# Designing a minibinder for an alphaproteobacterial peptidase M15A domain protein

The target is a peptidase M15A C-terminal domain-containing protein from Alphaproteobacteria.

Target sequence: MLTRNFTLEEFTRSDTAKSMGDPNAPEESHMRALHALACGMEQVRRVLGDRPISITSGYRNPAVNAKVGGVPNSAHALGYAADFSVKDMSPVEVAKALEASPLAFDQLIYEASRKINHISFDPRMRREVKTQKGGPGTPVVWGIAED

Starting binder sequence: MSKAFEILKNWMEELVESGESIGLSSKGQSEQAKEIAENYGKNNPKYRLTKEEMDELEKELEELLKKQ

The predicted pose of the binder on its target:
């Protein structure tokens, strides 16, 4: 519904929200950011040869964001970020392919312990590429670190 | 045209063409597309578009807005 391959439901679906009885519904003010996120994920899909993408986390309202330990101005809370995996590609392969491409993104964080990638499409488009080897709250380093 | 031009062109097309179906104005989406292209080039000099490439994006945007 947002774009050809991505629906609003995919970006708002959350097991954490479900467990809290929270609909995790975005406000109207988040719709431009969520649309930009979907458009950005369409470009990710194209760079990766139209491989299916699974969104594991997207928009998080303030209550959901707090429950998962997110910072108050997380790109997820603003509607600009998604955690995702790609069919038949490892997370590190995905990160390397996106870094090597001319894809316009703001941040790409390879999350080694969670075996996913975090990407954000904040209009700054800084193309920051980083790695978080541990779980949430642990150090983040520049570049793709495979250990 | 560069691969960076193709990425930005595809992004612009998606923003304008899909935005109306969810209540976002084509004018507003075209402004966002321009902001993205400007910031992308500003913050990533390696991928900065040439004047010819920027002129072509603006031309493509005008064509897209006519179709809306």
């Amino acid at each position: 519904m947002l774009t050809r391959n991505f629906t609003l439901e995919e970006f708002t679906r959350s097991d954490t929200a479900k467990s809290m009885g929270d609909p995790n519904a975005p406000e109207e003010s988040h719709m431009r950011a969520l649309h930009a996120l979907a458009c950005g994920m369409e470009q990710v899909r194209r760079v990766l040869g139209d491989r299916p993408i699974s969104i594991t986390s997207g928009y998080r309202n303030p209550a959901v964001n707090a429950k998962v330990g997110g910072v108050p101005n997380s790109a997820h809370a603003l509607g600009y970020a998604a955690d995702f995996s790609v069919k038949d590609m490892s997370p590190v392969e995905v990160a390397k392919a996106l870094e090597a491409s001319p894809l316009a993104f703001d941040q790409l964080i390879y999350e080694a312990s969670r075996k996913i990638n975090h990407i954000s499409f904040d209009p700054r488009m800084r193309r920051e590429v980083k790695t978080q080897k541990g779980g949430p709250g642990t150090p983040v380093v520049w570049g793709i670190a495979e250990d | 045209m560069s691969k960076a031009f193709e990425i930005l062109k595809n992004w612009m097309e998606e923003l304008v063409e899909s935005g109306e179906s969810i209540g976002l104005s084509s004018k507003g989406q075209s402004e966002q597309a321009k902001e993205i292209a400007e910031n992308y080039g500003k913050n990533n000099p390696k991928y900065r578009l040439t004047k010819e490439e920027m002129d072509e994006l603006e031309k493509e945007l005008e064509e897209l807005l006519k179709k809306q």

All structures here are computer models, and every effect on binding is predicted from them rather than measured.

## Step 1: Glu14 to Lys and Gln32 to Tyr

Is predicted binding lower or higher after changing the starting binder's Glu14 to Lys and Gln32 to Tyr? Lower, so the starting design remains the running best.

In the first helix, Glu14 packs against target Thr3, Cys39 and Glu42. Lysine removes the like-charge pairing with Glu42 but only grazes the surface. In the second helix, Tyr32 leaves target Arg32 for Ala36, Tyr80 and Pro123, and hydrogen-bonds to the target's Phe121 backbone. Either change could be responsible.

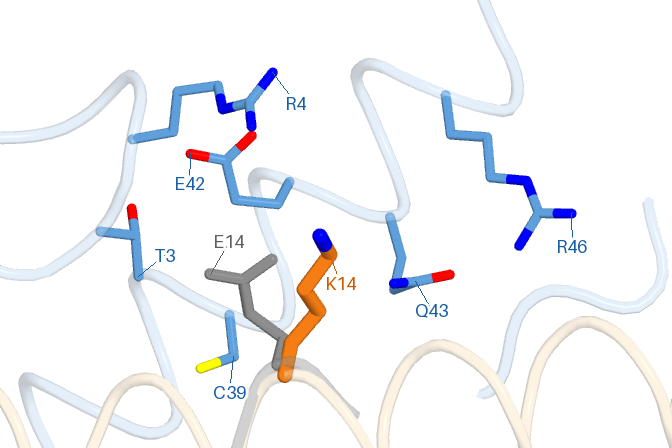
Binder Glu14 to Lys near target Cys39, Glu42 and Gln43, with the old side chain gray, the new one orange and target residues blue. Only one of the repeated predictions is pictured each time, with dashes for its possible hydrogen bonds; the description keeps to bonds found in a majority of the models.

## Step 2: Gln29 to Lys

How would you rate Gln29 to Lys for predicted binding? Most likely beneficial, and it gives a new running best.

This second-helix glutamine hydrogen-bonds to target Arg32 and His35, whereas lysine merely brushes Arg32. In the binder's loop, Ser21 gains a hydrogen bond to the target's Met1 backbone, and Ile22 trades target His35 for Met31. That shift may help, but the contacts do not clearly explain the gain.

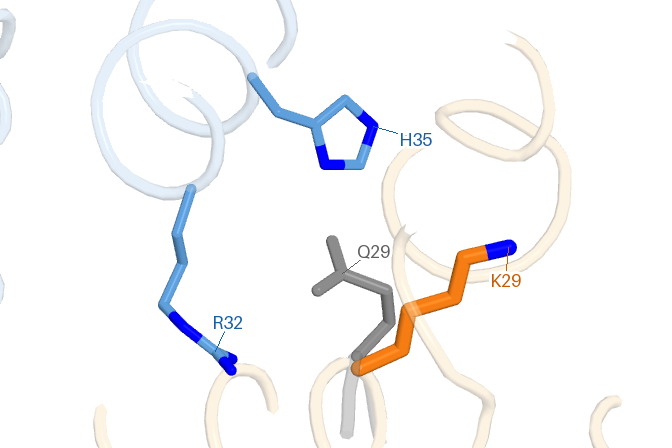
Binder Gln29 to Lys beside target Arg32 and His35.

## Step 3: Lys3 to Glu and Ile22 to Glu

Is the version with Lys3 to Glu and Ile22 to Glu predicted to bind better than the running best? No, it is far poorer.

Glu3, in the first helix, rests on target Pro102, which lysine hardly reaches. Glu22 keeps target Leu2 but loses Met31, and binder Ile7 loses target Leu103. A charge beside nonpolar Leu2 and Met31 is a plausible cost, though the paired changes prevent a firm assignment.

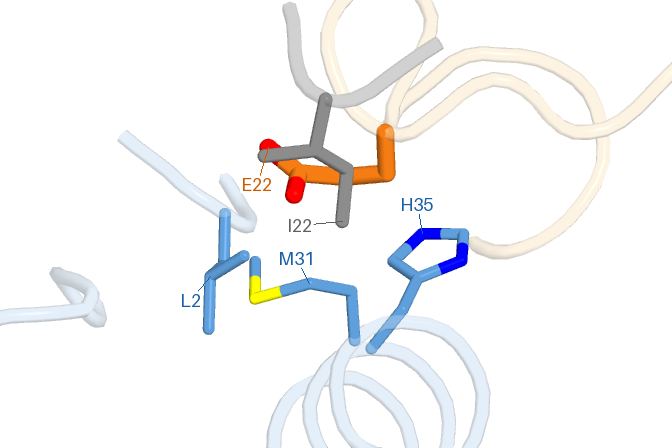
Binder Ile22 to Glu beside target Leu2, Met31 and His35.

## Step 4: Trp11 to Phe and Glu35 to Gln

Do Trp11 to Phe and Glu35 to Gln lower or raise predicted binding? They raise it, and both enter the running best.

From the first helix, either ring at position 11 contacts target Cys39, Gly40, Gln43, Phe121 and Met125. Phenylalanine gives up target Ala36 and reaches Ala104, perhaps fitting this largely nonpolar patch better. In the second helix, Gln35 sheds a charge while staying against target Pro123. Neither change can be credited separately.

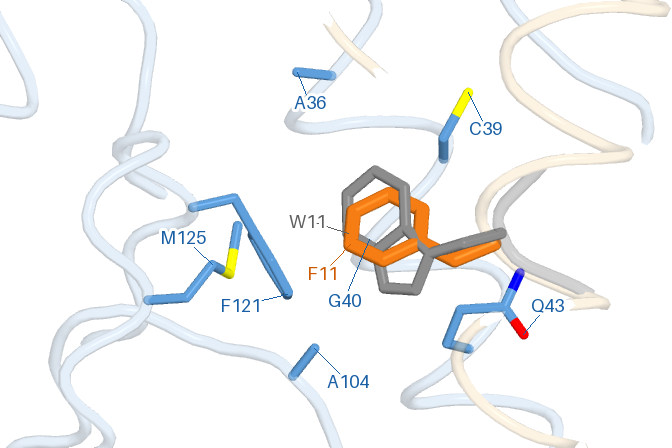
Binder Trp11 to Phe among target Ala36, Cys39, Ala104, Phe121 and Met125.

## Step 5: Ile22 to Gln

How does Ile22 to Gln rate as a change to predicted binding? Harmful, most likely.

Glutamine keeps target Leu2 and adds a hydrogen bond to the target's Met1 backbone, but loses Met31, just as glutamate did. Even an uncharged polar residue falls short, suggesting that nonpolar packing is worth more at this loop position than the new bond.

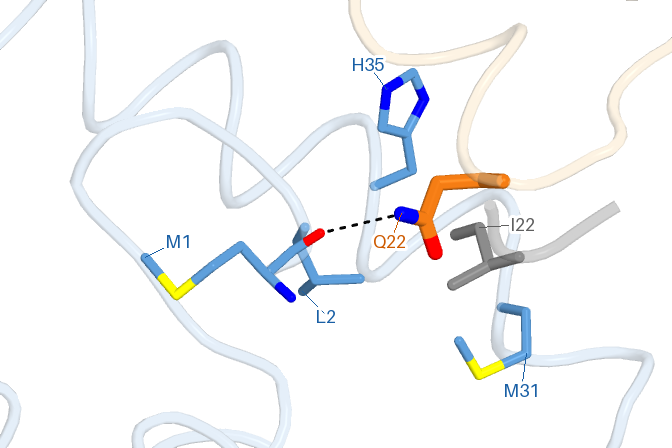
Binder Ile22 to Gln near target Met1, Leu2 and Met31.

## Step 6: Glu14 to Asp

Should the Glu14 to Asp version bind better than the running best? No, they are predicted to be on par, so Glu14 stays for now.

The shorter acid keeps target Cys39, leaves Thr3 and the like-charged Glu42, hydrogen-bonds to Gln43 and forms a salt bridge with Arg46. The better charge pairing may be offset by the lost packing.

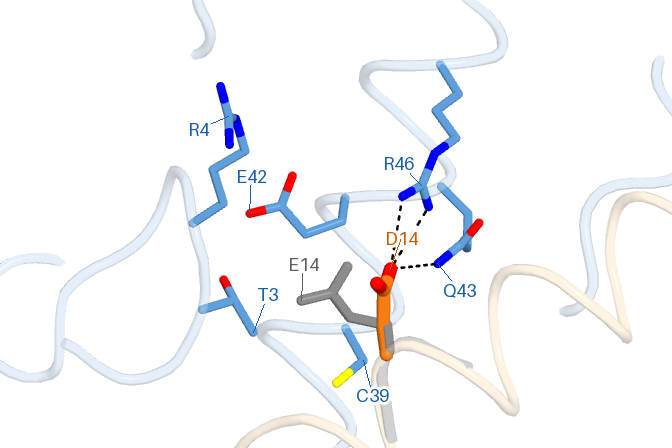
Binder Glu14 to Asp near target Thr3, Glu42, Gln43 and Arg46.

## Step 7: Lys3 to His

Is predicted binding lower or higher after Lys3 to His? Neither; it is essentially the same, and Lys3 stays.

Histidine settles against target Pro102, but binder Ile7 loses target Leu103. Glu3 accompanied the same exchange in step 3, so gaining contact here may simply cost packing nearby.

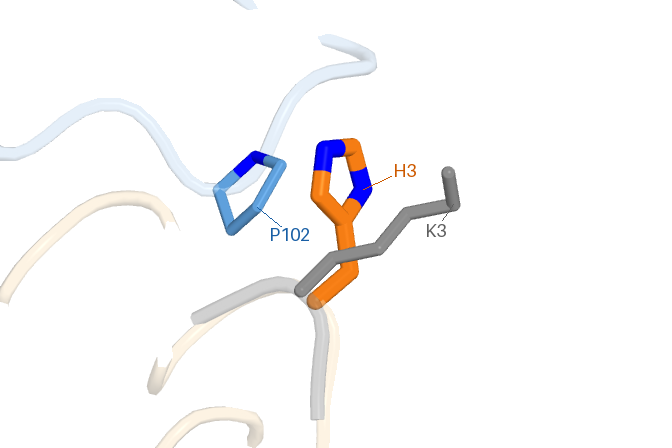
Binder Lys3 to His beside target Pro102.

## Step 8: Glu14 to Asp and Gly28 to Glu

How would you rate Glu14 to Asp together with Gly28 to Glu? Beneficial, by prediction, and both join the running best.

Asp14 again pairs with target Gln43 and Arg46. Since it is neutral alone, the gain appears to need Glu28, yet that residue makes no stable target contact. Replacing flexible glycine may steady the second helix. Meanwhile, binder Gln32 gains a hydrogen bond to target Arg32, and the binder's Leu15 backbone gains one to target His35.

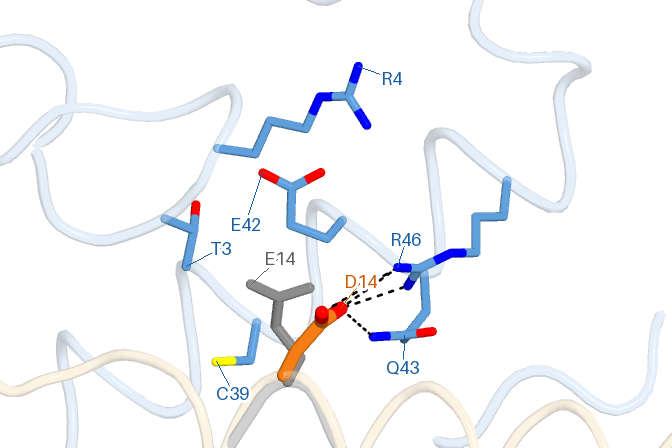
Binder Glu14 to Asp near target Cys39, Gln43 and Arg46.

## Step 9: Gln35 to Asn

Is the Gln35 to Asn version expected to outdo the running best at binding? No, they are about level, and Gln35 stays.

Gln35 hydrogen-bonds to target Arg32 and lies against Pro123; the shorter asparagine loses the bond and only skims the proline. Binder Gln32 also lets go of target Arg32, but binder Glu28 forms a salt bridge with it, which may compensate.

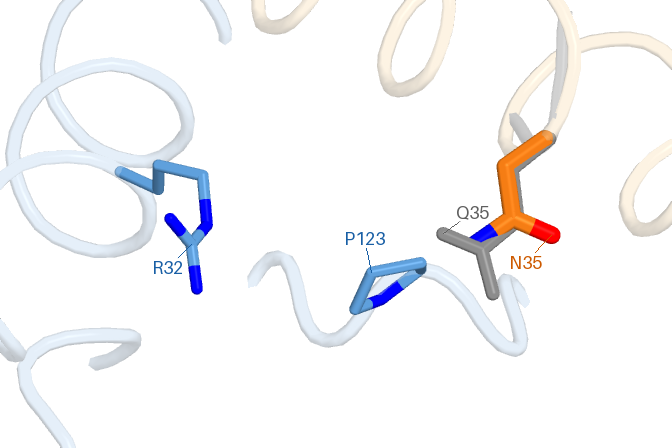
Binder Gln35 to Asn near target Arg32 and Pro123.

## Step 10: Gln32 to Ile and Tyr40 to Trp

Does predicted binding fall or rise with Gln32 to Ile and Tyr40 to Trp? It falls, and neither is kept.

Isoleucine moves to target Pro123, abandoning glutamine's hydrogen bonds to Arg32. Further along the second helix, tryptophan spreads over target Leu103, Ala104, Met125 and Arg127 but loses tyrosine's hydrogen bond to the Pro102 backbone. Both swap polar bonds for packing, and either trade could be the costly one.

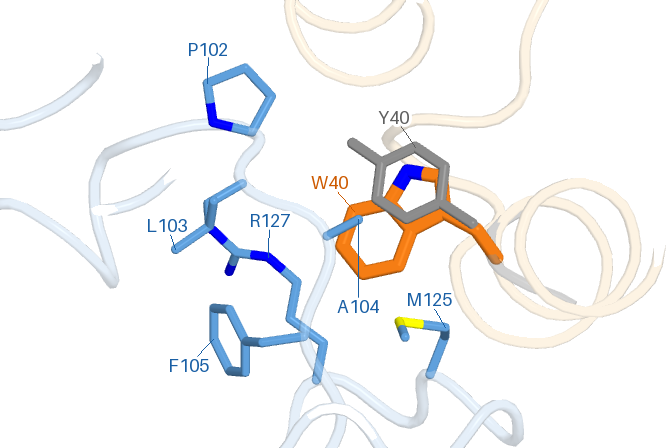
Binder Tyr40 to Trp among target Pro102, Leu103, Ala104, Met125 and Arg127.

## Step 11: Ile7 to Thr and Leu15 to Tyr

How do Ile7 to Thr and Leu15 to Tyr rate for predicted binding? Very harmful, most likely.

Both sit in the first helix. Thr7 still meets target Pro102 and Leu103, though with less nonpolar surface. Tyr15 keeps leucine's contacts with target His35 and Cys39 and adds Ala36. Between them, binder Phe11 loses target Ala104, Phe121 and Met125. The bulkier tyrosine may pry it away, but threonine could also contribute.

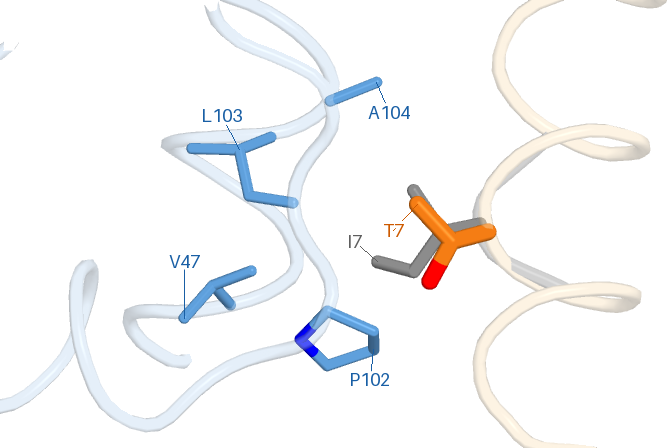
Binder Ile7 to Thr near target Val47, Pro102 and Leu103.

## Step 12: Leu15 to Glu and Ser25 to Leu

Is the version with Leu15 to Glu and Ser25 to Leu a better predicted binder than the running best? No, it is much poorer.

The modelled binder finds no reliable placement on the target, so its contacts cannot be read. Ser25, in the loop, has no lasting target contact to lose, while Leu15 covers target His35 and Cys39. Burying a charge there is the likelier problem, although Leu25 might disturb the loop.

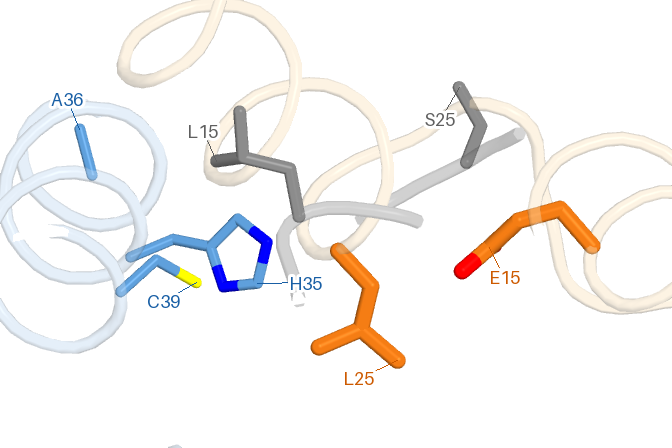
Binder Leu15 to Glu and Ser25 to Leu, overlaid on the earlier design's pose near target His35, Ala36 and Cys39.

## Step 13: Tyr47 to Phe

Is predicted binding lower or higher after Tyr47 to Phe? Essentially unchanged, so Tyr47 stays.

This residue lies in the loop after the second helix. Phenylalanine preserves the packing on target Pro102 and Arg127 but drops the hydrogen bond to the Ser101 backbone, which therefore seems to contribute little.

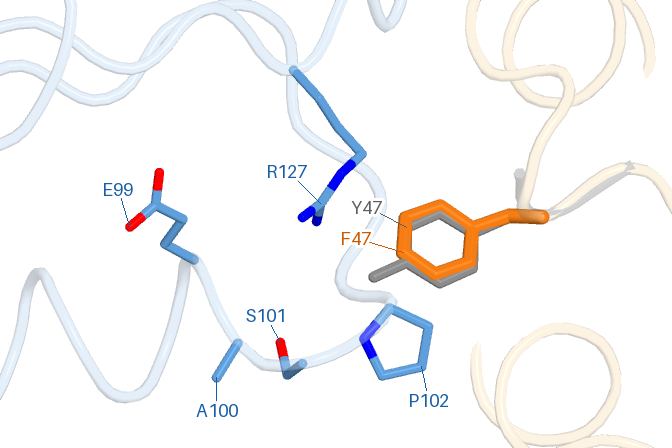
Binder Tyr47 to Phe beside target Ser101, Pro102 and Arg127.

## Step 14: Leu15 to Gln and Leu24 to Phe

What rating would you give Leu15 to Gln with Leu24 to Phe? Strongly harmful to predicted binding.

Gln15 still touches target His35 and Cys39, but it is polar, and the backbone hydrogen bond to His35 disappears. In the loop, Phe24 keeps target Arg32 and His35 while losing Met31. Binder Gln32 also releases target Arg32. Poorer nonpolar packing at either changed site could explain the drop.

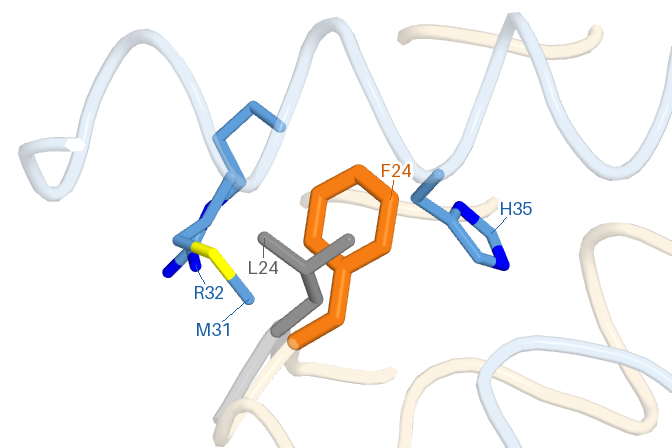
Binder Leu24 to Phe beside target Met31, Arg32 and His35.

## Step 15: Tyr47 to Leu

Does the Tyr47 to Leu version beat the running best in predicted binding? No, the two are comparable, and Tyr47 is retained.

Like phenylalanine, leucine lies against target Pro102 and Arg127 without bonding to Ser101. A few contacts elsewhere come and go, with no clear net effect. Nonpolar bulk seems sufficient here, even without a ring.

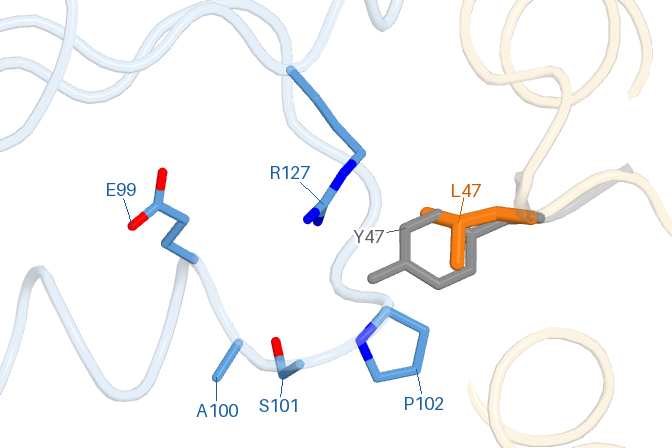
Binder Tyr47 to Leu beside target Ser101, Pro102 and Arg127.

## Step 16: Phe11 to Ile

Does Phe11 to Ile lower or raise predicted binding? It lowers it, so Phe11 stays.

Isoleucine keeps only target Gln43, losing Cys39, Gly40, Ala104, Phe121 and Met125. Tryptophan and phenylalanine both span this patch, so the position appears to need the reach of an aromatic ring as well as nonpolar character.

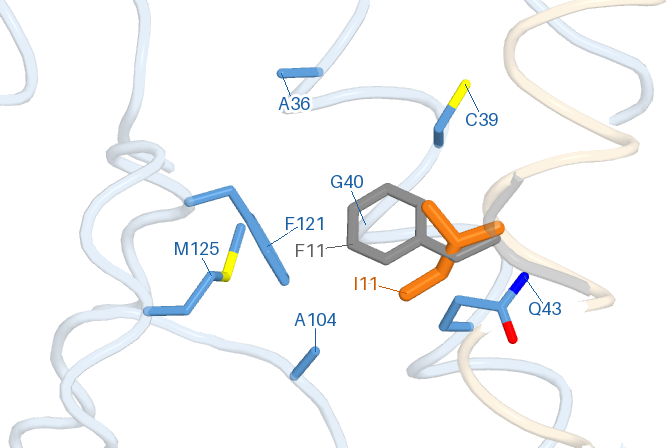
Binder Phe11 to Ile among target Cys39, Gln43, Ala104, Phe121 and Met125.

## Step 17: Leu15 to Lys

How would you rate Leu15 to Lys? Most likely harmful to predicted binding, so it is not kept.

Lysine still touches target His35, but the backbone hydrogen bond and the Cys39 contact are gone. In the binder's loop, Ile22 loses target Leu2 and Leu24 loses target His35. This single change suggests that a compact nonpolar side chain helps seat both helix and loop, consistent with the paired changes to tyrosine, glutamate and glutamine.

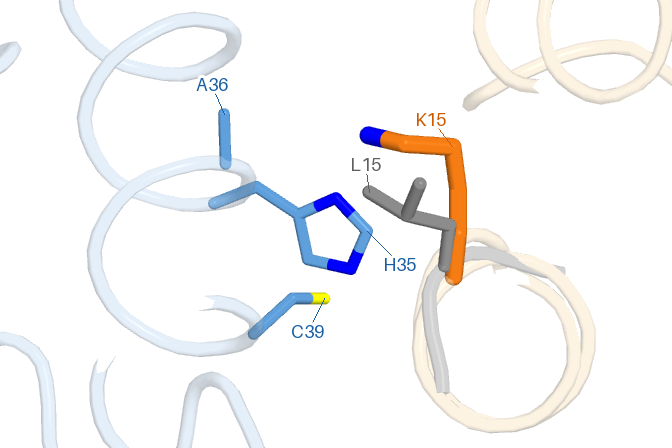
Binder Leu15 to Lys near target His35, Ala36 and Cys39.

## The resulting design

The best design overall comes from step 8 and carries Trp11 to Phe, Glu14 to Asp, Gly28 to Glu, Gln29 to Lys and Glu35 to Gln. It is predicted to bind far better than the starting design, with a confidently modelled interface.

Final binder sequence: MSKAFEILKNFMEDLVESGESIGLSSKEKSEQAKQIAENYGKNNPKYRLTKEEMDELEKELEELLKKQ

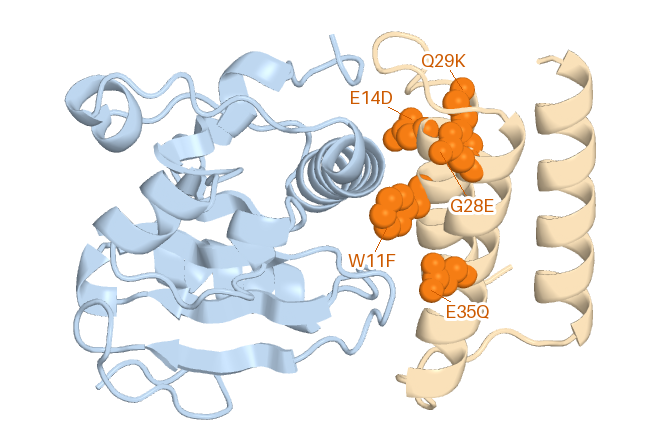
The final complex, with the target pale blue, the binder pale orange and side chains that differ from the start as orange spheres.

## What this target wants from a binder

The predictions favor a nonpolar core: an aromatic ring at binder position 11, reaching from target Cys39 to Phe121 and Met125, and leucine at 15, against target His35 and Cys39. In the loop, they favor isoleucine at 22, against target Leu2 and Met31. Binder Ile7 and Leu24 extend this packing, though each is replaced only alongside another change.

Around the core, the favored design is polar. Binder Asp14 pairs with target Gln43 and Arg46, although alone it does no better than glutamate. Binder Gln32 and Gln35 hydrogen-bond to target Arg32, and binder Tyr40 to the target's Pro102 backbone. Binder Asn39, Asn43 and Asn44, never varied, bond to the target backbone from Pro123 to Met125. Lys29 and, alongside Asp14, Glu28 improve the binder's predicted binding despite little direct contact, while position 47 accepts tyrosine, phenylalanine or leucine.

The predictions argue against polar or charged residues at binder positions 15 and 22, and against losing the ring at 11. Less certainly, they discourage extra bulk at 15 and 24, and giving up the hydrogen bonds at 32 and 40 for more packing.